The starting design is a helical minibinder of 65 residues that lays its second and fourth helices against a loop-rich surface of its target, a TNFR-Cys domain-containing protein from the fish group Percomorphaceae.

Target sequence: MCFPVGYAAVFIVPVLSCRPNEYKTNDGQCCPMCNKGRVVRKDCTVYAGTQCRFCDLGTFMNQPNGLYNCFPCTSCDTGHGLFVKQNCTATTDTVCDVLNGYYCKDLTDSNGCSLTEKHSQCAAGQRIKEPGTSRSDTVCEDCQPGFFSKDGVSCTAWKVAVPHHIICNNTGIILYTVLL

Starting design: MSEFVRAMLADPIGRWLYRRLREIDPRPPGSTPEEIAALFRAIRNPQEERALDMFLRAHGLLDDQ

Co-folded model of the target and the binder:
Amino acid sequence: MCFPVGYAAVFIVPVLSCRPNEYKTNDGQCCPMCNKGRVVRKDCTVYAGTQCRFCDLGTFMNQPNGLYNCFPCTSCDTGHGLFVKQNCTATTDTVCDVLNGYYCKDLTDSNGCSLTEKHSQCAAGQRIKEPGTSRSDTVCEDCQPGFFSKDGVSCTAWKVAVPHHIICNNTGIILYTVLL
Amino acid sequence: MSEFVRAMLADPIGRWLYRRLREIDPRPPGSTPEEIAALFRAIRNPQEERALDMFLRAHGLLDDQ
């Protein structure tokens, strides 16, 4: 039974969902999607399917779609520790990866990295416990007592100074020699 | 950074939407899916709205009837 008040005036004919391989136009019509590497140049009509165009050089489309423009290819910022692992194609975006000396702070897709940071360097008195990788920073640890590190890489034992001797009287003088 | 923004940055459509989002609103990342969607809906750019719908549908945030 129709509602008598307001429903006739505000009745919205349900817009049928488009099939999985179709997109909805602004007028509510369902049109066939364009294949990856292409985008819509002109929506379908009753006589013709969707007119598709190839993505221009420097752009891509990675999936079937109802879009009018391809996406710009990502640039890998080499000044910030990224390099091009895979070049952009009409169907795939650029894949960036991490240069040596950097690690990825933000693993935002399965094949790439969008944000990097330089590996930490360990301080004097520390050694590298775990070397930095493309996915993790350097792990530093303090040298154990009796060891030192000038360069923050590895710990070296100190040579213990041998006391020269002790003069035994009530006014004795103690001499130490410390070797580095 | 919100979990939704991380999902945007992991996927080519999401990255394109995020770049556009930063042009519209340069505030720090942390917006919710609803806030980001409302921003694109208010601008009413058909390309952006279709891309948003594709992204949301792929992530289970919009029914694809």
């Amino acid at each position: 039974m129709c509602f008598p008040v307001g429903y006739a005036a505000v009745f919205i004919v349900p817009v049928l969902s488009c099939r999985p391989n179709e997109y909805k136009t602004n007028d509510g019509q369902c049109c066939p999607m364009c294949n990856k590497g292409r985008v819509v140049r002109k929506d379908c009509t009753v006589y013709a399917g969707t007119q598709c165009r190839f993505c221009d050089l420097g752009t891509f489309m990675n999936q079937p779609n109802g879009l009018y423009n391809c996406f710009p290819c990502t640039s890998c910022d080499t000044g910030h520790g990224l390099f091009v692992k895979q070049n952009c194609t009409a169907t795939t975006d650029t894949v960036c990866d991490v240069l040596n000396g950097y690690y990825c702070k933000d693993l935002t897709d399965s094949n790439g990295c969008s944000l990097t940071e330089k590996h930490s360097q360990c301080a004097a008195g520390q050694r590298i416990k775990e070397p930095g990788t493309s996915r993790s920073d350097t792990v530093c640890e303090d040298c154990q007592p009796g060891f030192f590190s000038k360069d923050g890489v590895s710990c070296t034992a100190w040579k213990v100074a041998v006391p020269h001797h002790i003069i035994c009287n009530n006014t004795g003088i103690i001499l130490y020699t410390v070797l580095l | 950074m919100s979990e939704f923004v991380r999902a945007m940055l992991a996927d080519p459509i999401g990255r394109w939407l995020y770049r556009r989002l930063r042009e519209i609103d340069p505030r720090p990342p942390g917006s919710t899916p609803e806030e980001i969607a409302a921003l694109f809906r208010a601008i009413r750019n058909p390309q952006e709205e279709r891309a948003l719908d594709m992204f949301l549908r792929a992530h289970g945030l919009l029914d694809d009837q």

On binder helix 2, P12, I13 and W16 cover a patch around the target's F60 and F71. On helix 4, Q47, R50, A51 and M54 follow the target loop from Q63 to N69. Every structure and effect described here comes from computation, with nothing measured.

## Step 1: R15K and A51S

Would R15K with A51S make a stronger or weaker binder? Weaker, by prediction. R15 on helix 2 forms salt bridges with the target's D93 and D109, and A51 rests on target L67. The variant has no reliable placement. Lysine may span two acids less well, or serine may suit a greasy neighbour poorly.

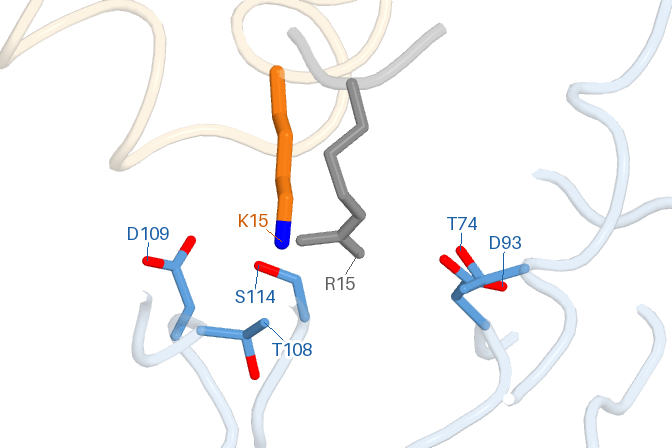
R15K near target D93 and D109, with the old side chain gray, the new one orange and target residues blue. Dashes in these pictures mark polar contacts in a single prediction; the text goes by what most predictions agree on, which may be fewer bonds.

## Step 2: A51L

If the working design, still the original, acquires A51L, which way does binding move? Downward, most likely. Alanine fits against the target's L67, whereas with leucine no dependable pose emerges. Even beside a hydrophobic partner, there may be room for only a small side chain.

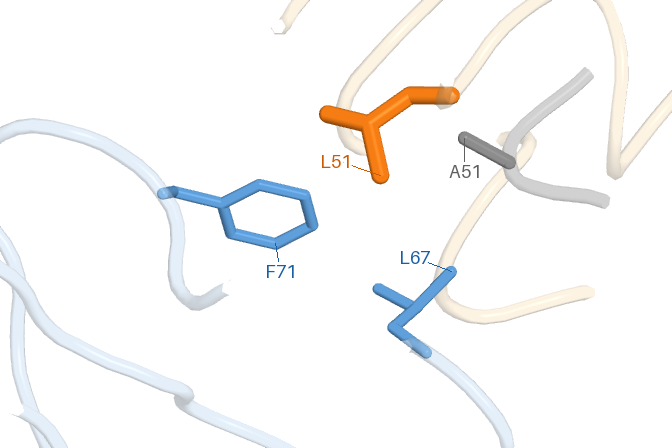
A51L beside target L67 and F71.

## Step 3: M1K and I13Y

What is the effect of M1K with I13Y? Unfavourable: predicted binding suffers. Binder M1 has no lasting contact, but I13 nestles against the target's Q63 and F71. The variant's position is uncertain, and crowding by the larger tyrosine is a plausible cause.

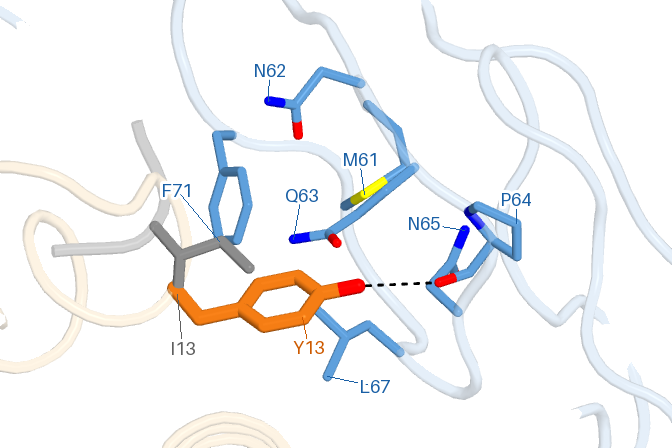
I13Y among target Q63, L67 and F71.

## Step 4: A10H, R50Y and M54F

How would a binder carrying A10H, R50Y and M54F fare? Likely worse than the working design. A10 on helix 1 only grazes target D109. R50, however, hydrogen bonds to the target's N26, Y68 and G66 backbone, and M54 lies across target Q63, N65 and L67. Rigid rings may follow this loop less well than flexible chains, though the variant offers no trustworthy pose to check.

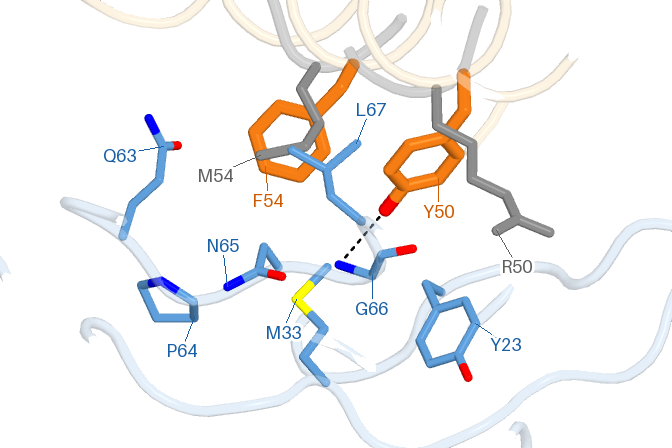
R50Y and M54F near target Y23, Q63, G66 and L67.

## Step 5: P12W

Does P12W strengthen or weaken binding? It is predicted to weaken it. The compact proline, early in helix 2, sits against the target's F60 and N62. With tryptophan the binder finds no convincing seat, perhaps because the bulky ring holds the helix away.

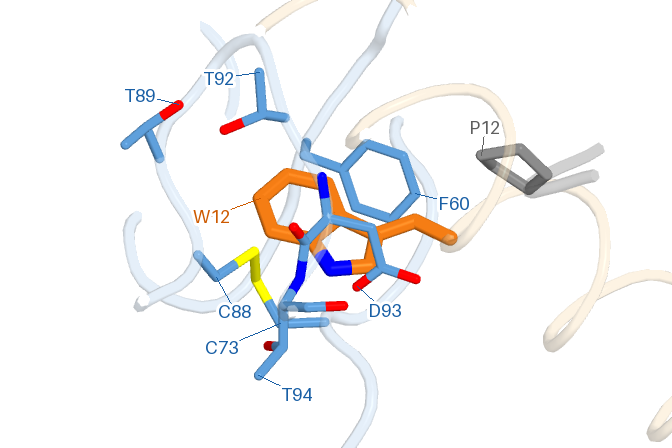
P12W laid onto the earlier design's pose, near target F60 and D93.

## Step 6: W16Y

In which direction would W16Y move binding? Upward, and by a large predicted margin. Both tryptophan and tyrosine pack from helix 2 onto the target's F71, so that contact does not explain the gain. The smaller ring may simply fit more comfortably. W16Y enters the working design.

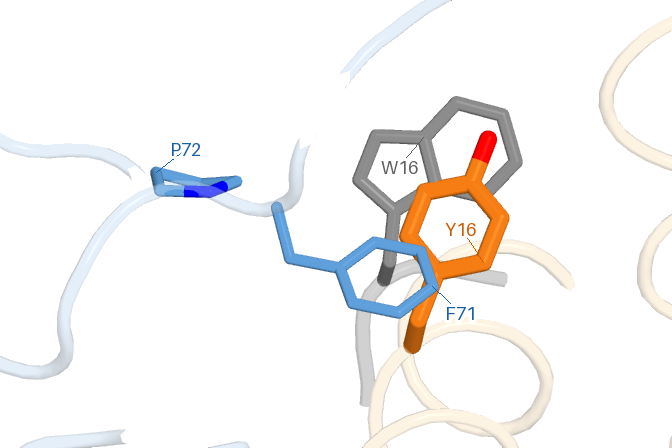
W16Y beside target F71 and P72.

## Step 7: Y16I and M54E

How would you characterise Y16I with M54E? Very unfavourable for modelled binding. The binder gives up a ring against target F71 and puts a charge where methionine covers target Q63, N65 and L67. Either change could account for the lack of a settled pose.

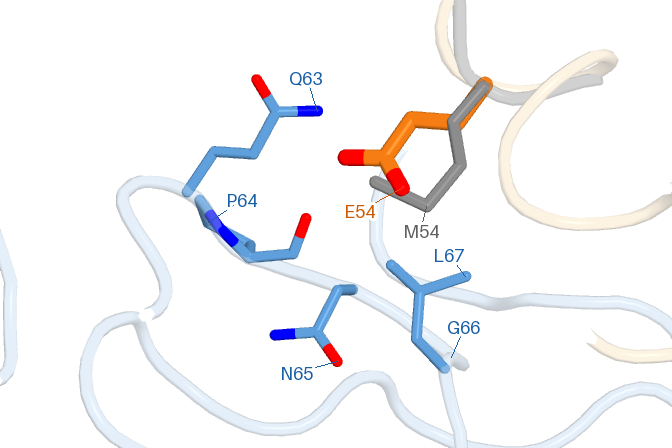
M54E laid onto the earlier design's pose, near target Q63, N65 and L67.

## Step 8: D11N, P12R and P46A

With D11N, P12R and P46A, how does the binder compare? Likely far worse than the working design. D11, in a binder loop, has no regular partner, but P12 meets the target's F60 and N62, and P46 on helix 4 meets target Y68. The variant cannot be placed with assurance. Losing both prolines may cost packing as well as local rigidity.

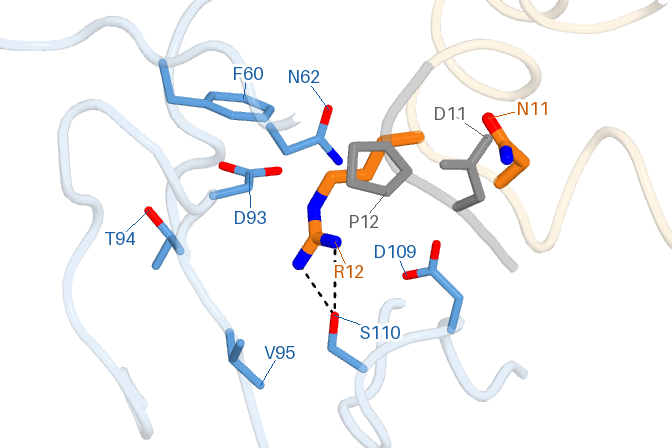
P12R and D11N near target F60, N62 and D109.

## Step 9: I13Y

Would I13Y alone give a stronger or weaker binder? Much weaker, the prediction says. Isoleucine leans on the target's F71, and tyrosine again leaves the docking unresolved. This time the replacement is isolated, which supports the idea that position 13 needs a modest aliphatic side chain.

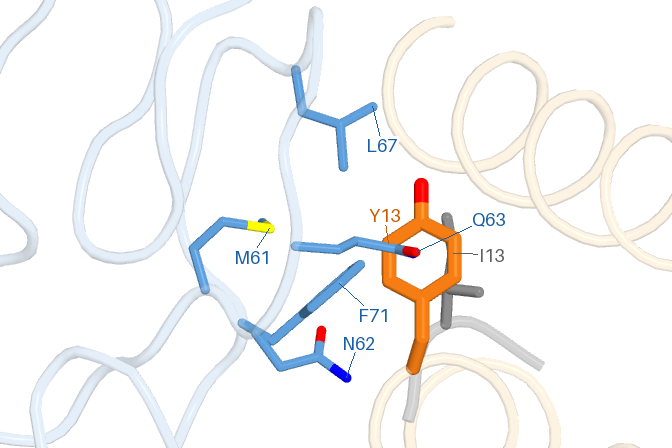
I13Y near target N62, Q63 and F71.

## Step 10: Q47E

Where does binding go if the working design takes on Q47E? Sharply downward, most likely. Glutamine hydrogen bonds to the backbone of target Y68 and N69 and packs against target L67 and N69. Glutamate bonds and packs with Y68 only. Binder R50 also trades a salt bridge with target D43 for a hydrogen bond to target N26. Glutamate has nearly glutamine's shape but lacks its side-chain hydrogen bond donor, which probably matters here.

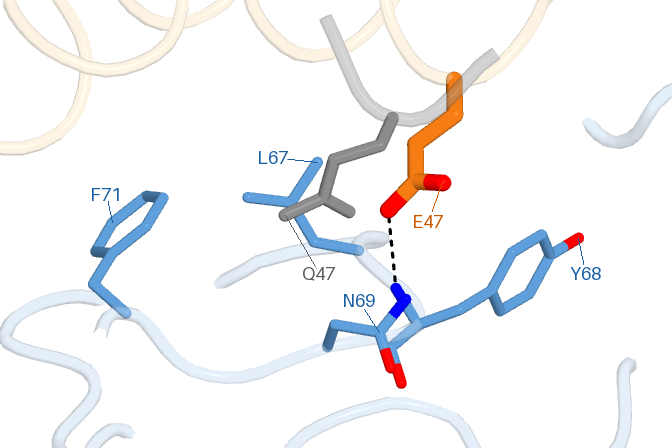
Q47E beside target L67, Y68 and N69.

## Step 11: A58E and L62E

What do A58E and L62E do to binding? They are predicted to improve it. Neither original residue holds the target steadily. Now E58 on helix 4 hydrogen bonds to target Q63, while E62 remains free in a loop. Binder R57 gains hydrogen bonds to the backbone of target P20 and E22, although Q47 slips off target L67. A longer polar interface may explain the gain, and both replacements are carried forward.

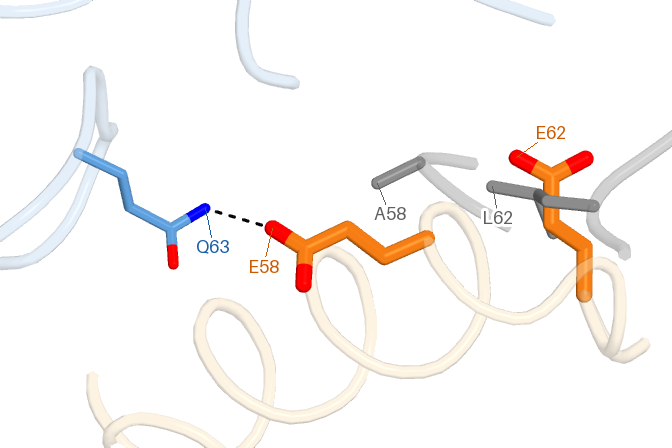
A58E and L62E with target Q63.

## Step 12: V5E, D11T and I13L

Were the binder to carry V5E, D11T and I13L, how would it fare? Likely better than the working design. Position 5 on helix 1 stays out of contact, T11 now brushes target D109, and L13 meets target F71 as isoleucine does. Binder Q47 regains target L67, while R57 loses its bond to target P20. These small shifts single out no cause, and all three replacements stay.

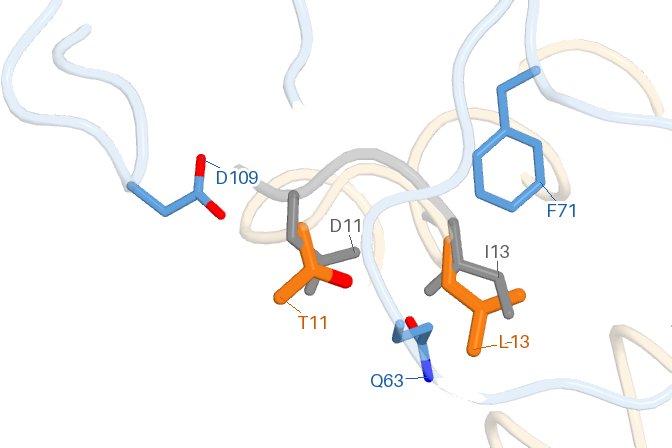
I13L and D11T near target Q63, F71 and D109.

## Step 13: T11N, R19Y and Q47H

Is the binder stronger or weaker with T11N, R19Y and Q47H? Far weaker, as modelled. N11 settles against target D109 and binder R6 gains a salt bridge to target D106, while position 19 on helix 2 loses a glancing touch on target P72. H47 keeps glutamine's packing and its bond to the target's Y68 backbone, but drops the bond to N69. That echoes Q47E, although the blame may be shared.

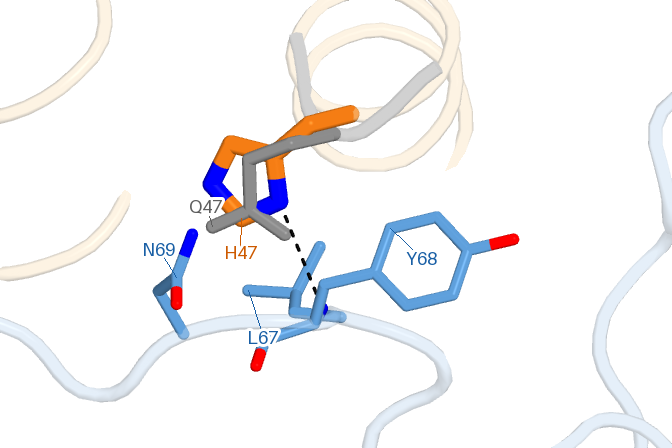
Q47H beside target L67, Y68 and N69.

## Step 14: T11R, R19F and R50M

Which way would T11R, R19F and R50M push binding? Steeply downward, most likely. R11 gains a salt bridge with target D109, and F19 finds no stable partner. M50 packs against target Y23, G66 and L67 but cannot make arginine's salt bridge to D43 or its hydrogen bonds to G66 and Y68. Binder Q47 shifts from target N69 to G66, and M54 leaves target L67. A new charge pair at the edge seems poor compensation for this central network.

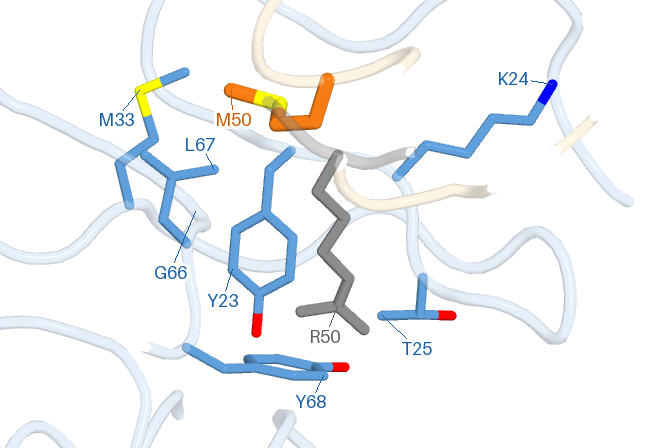
R50M among target Y23, G66, L67 and Y68.

## Step 15: R44G and H59Q

What effect do R44G and H59Q have? A neutral one: predicted binding is about the same. Neither binder position, 44 in a loop or 59 on helix 4, consistently engages the target before or after. The working design stays as it is.

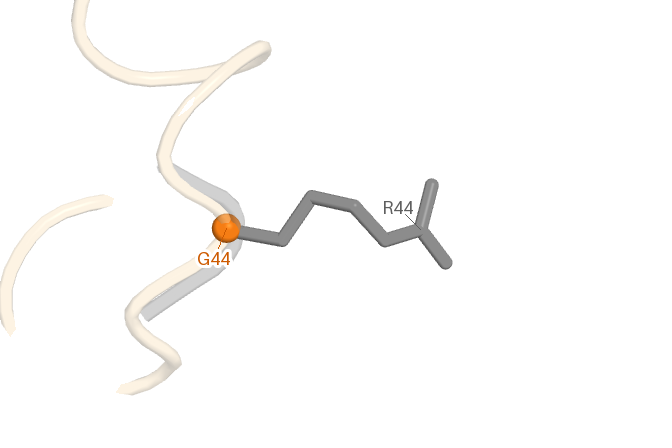
R44G, with no target residue close enough to be drawn.

## Step 16: Q47E, M54R and E62L

How would Q47E, M54R and E62L compare with the working design? Likely far worse. E62 has no steady partner to lose, but Q47 grips the target's Y68 and N69 backbone, and M54 covers target Q63, N65 and L67. No credible pose remains. Q47E already does harm alone, and a charge at 54 may add to it.

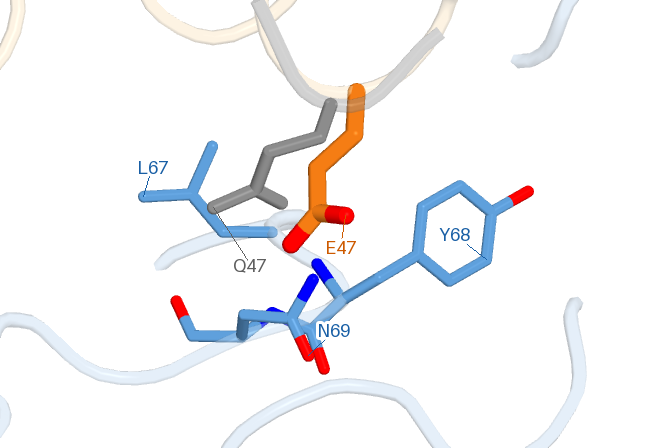
Q47E laid onto the earlier design's pose, near target L67, Y68 and N69.

## What this target wants

The best design overall carries V5E, D11T, I13L, W16Y, A58E and L62E. It is predicted to bind far better than the start, with a confidently modelled interface.

Final design: MSEFERAMLATPLGRYLYRRLREIDPRPPGSTPEEIAALFRAIRNPQEERALDMFLREHGLEDDQ

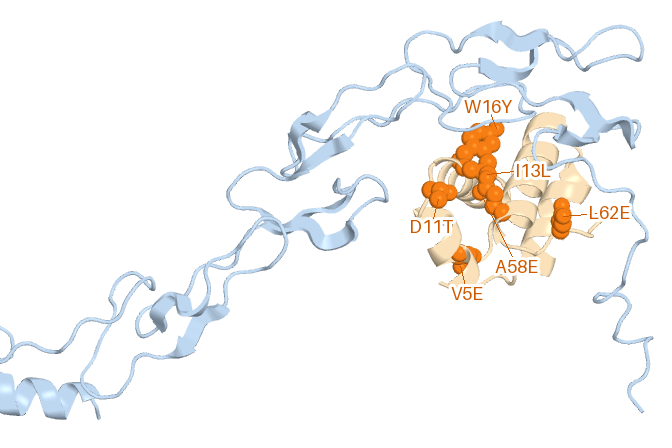
The final complex, with the target pale blue, the binder pale orange and side chains that differ from the start as orange spheres.

On binder helix 2, the predictions favor moderately sized side chains around the target's F60 and F71: proline at 12, leucine or isoleucine at 13, and tyrosine at 16. Tryptophan at 12 or 16 and tyrosine at 13 do worse.

On helix 4, they favor glutamine at 47 for the target's Y68 and N69 backbone, and a small alanine at 51. Evidence from combined replacements also supports proline at 46 against target Y68, arginine at 50 for target D43, G66 and Y68, and flexible, uncharged methionine at 54. Binder R57 and E58 extend the hydrogen bonding to target E22 and Q63. The predictions discourage glutamate at 47, bulk at 51 and, less certainly, charge at 54 or any trade of the central hydrogen bonds for contacts at the rim.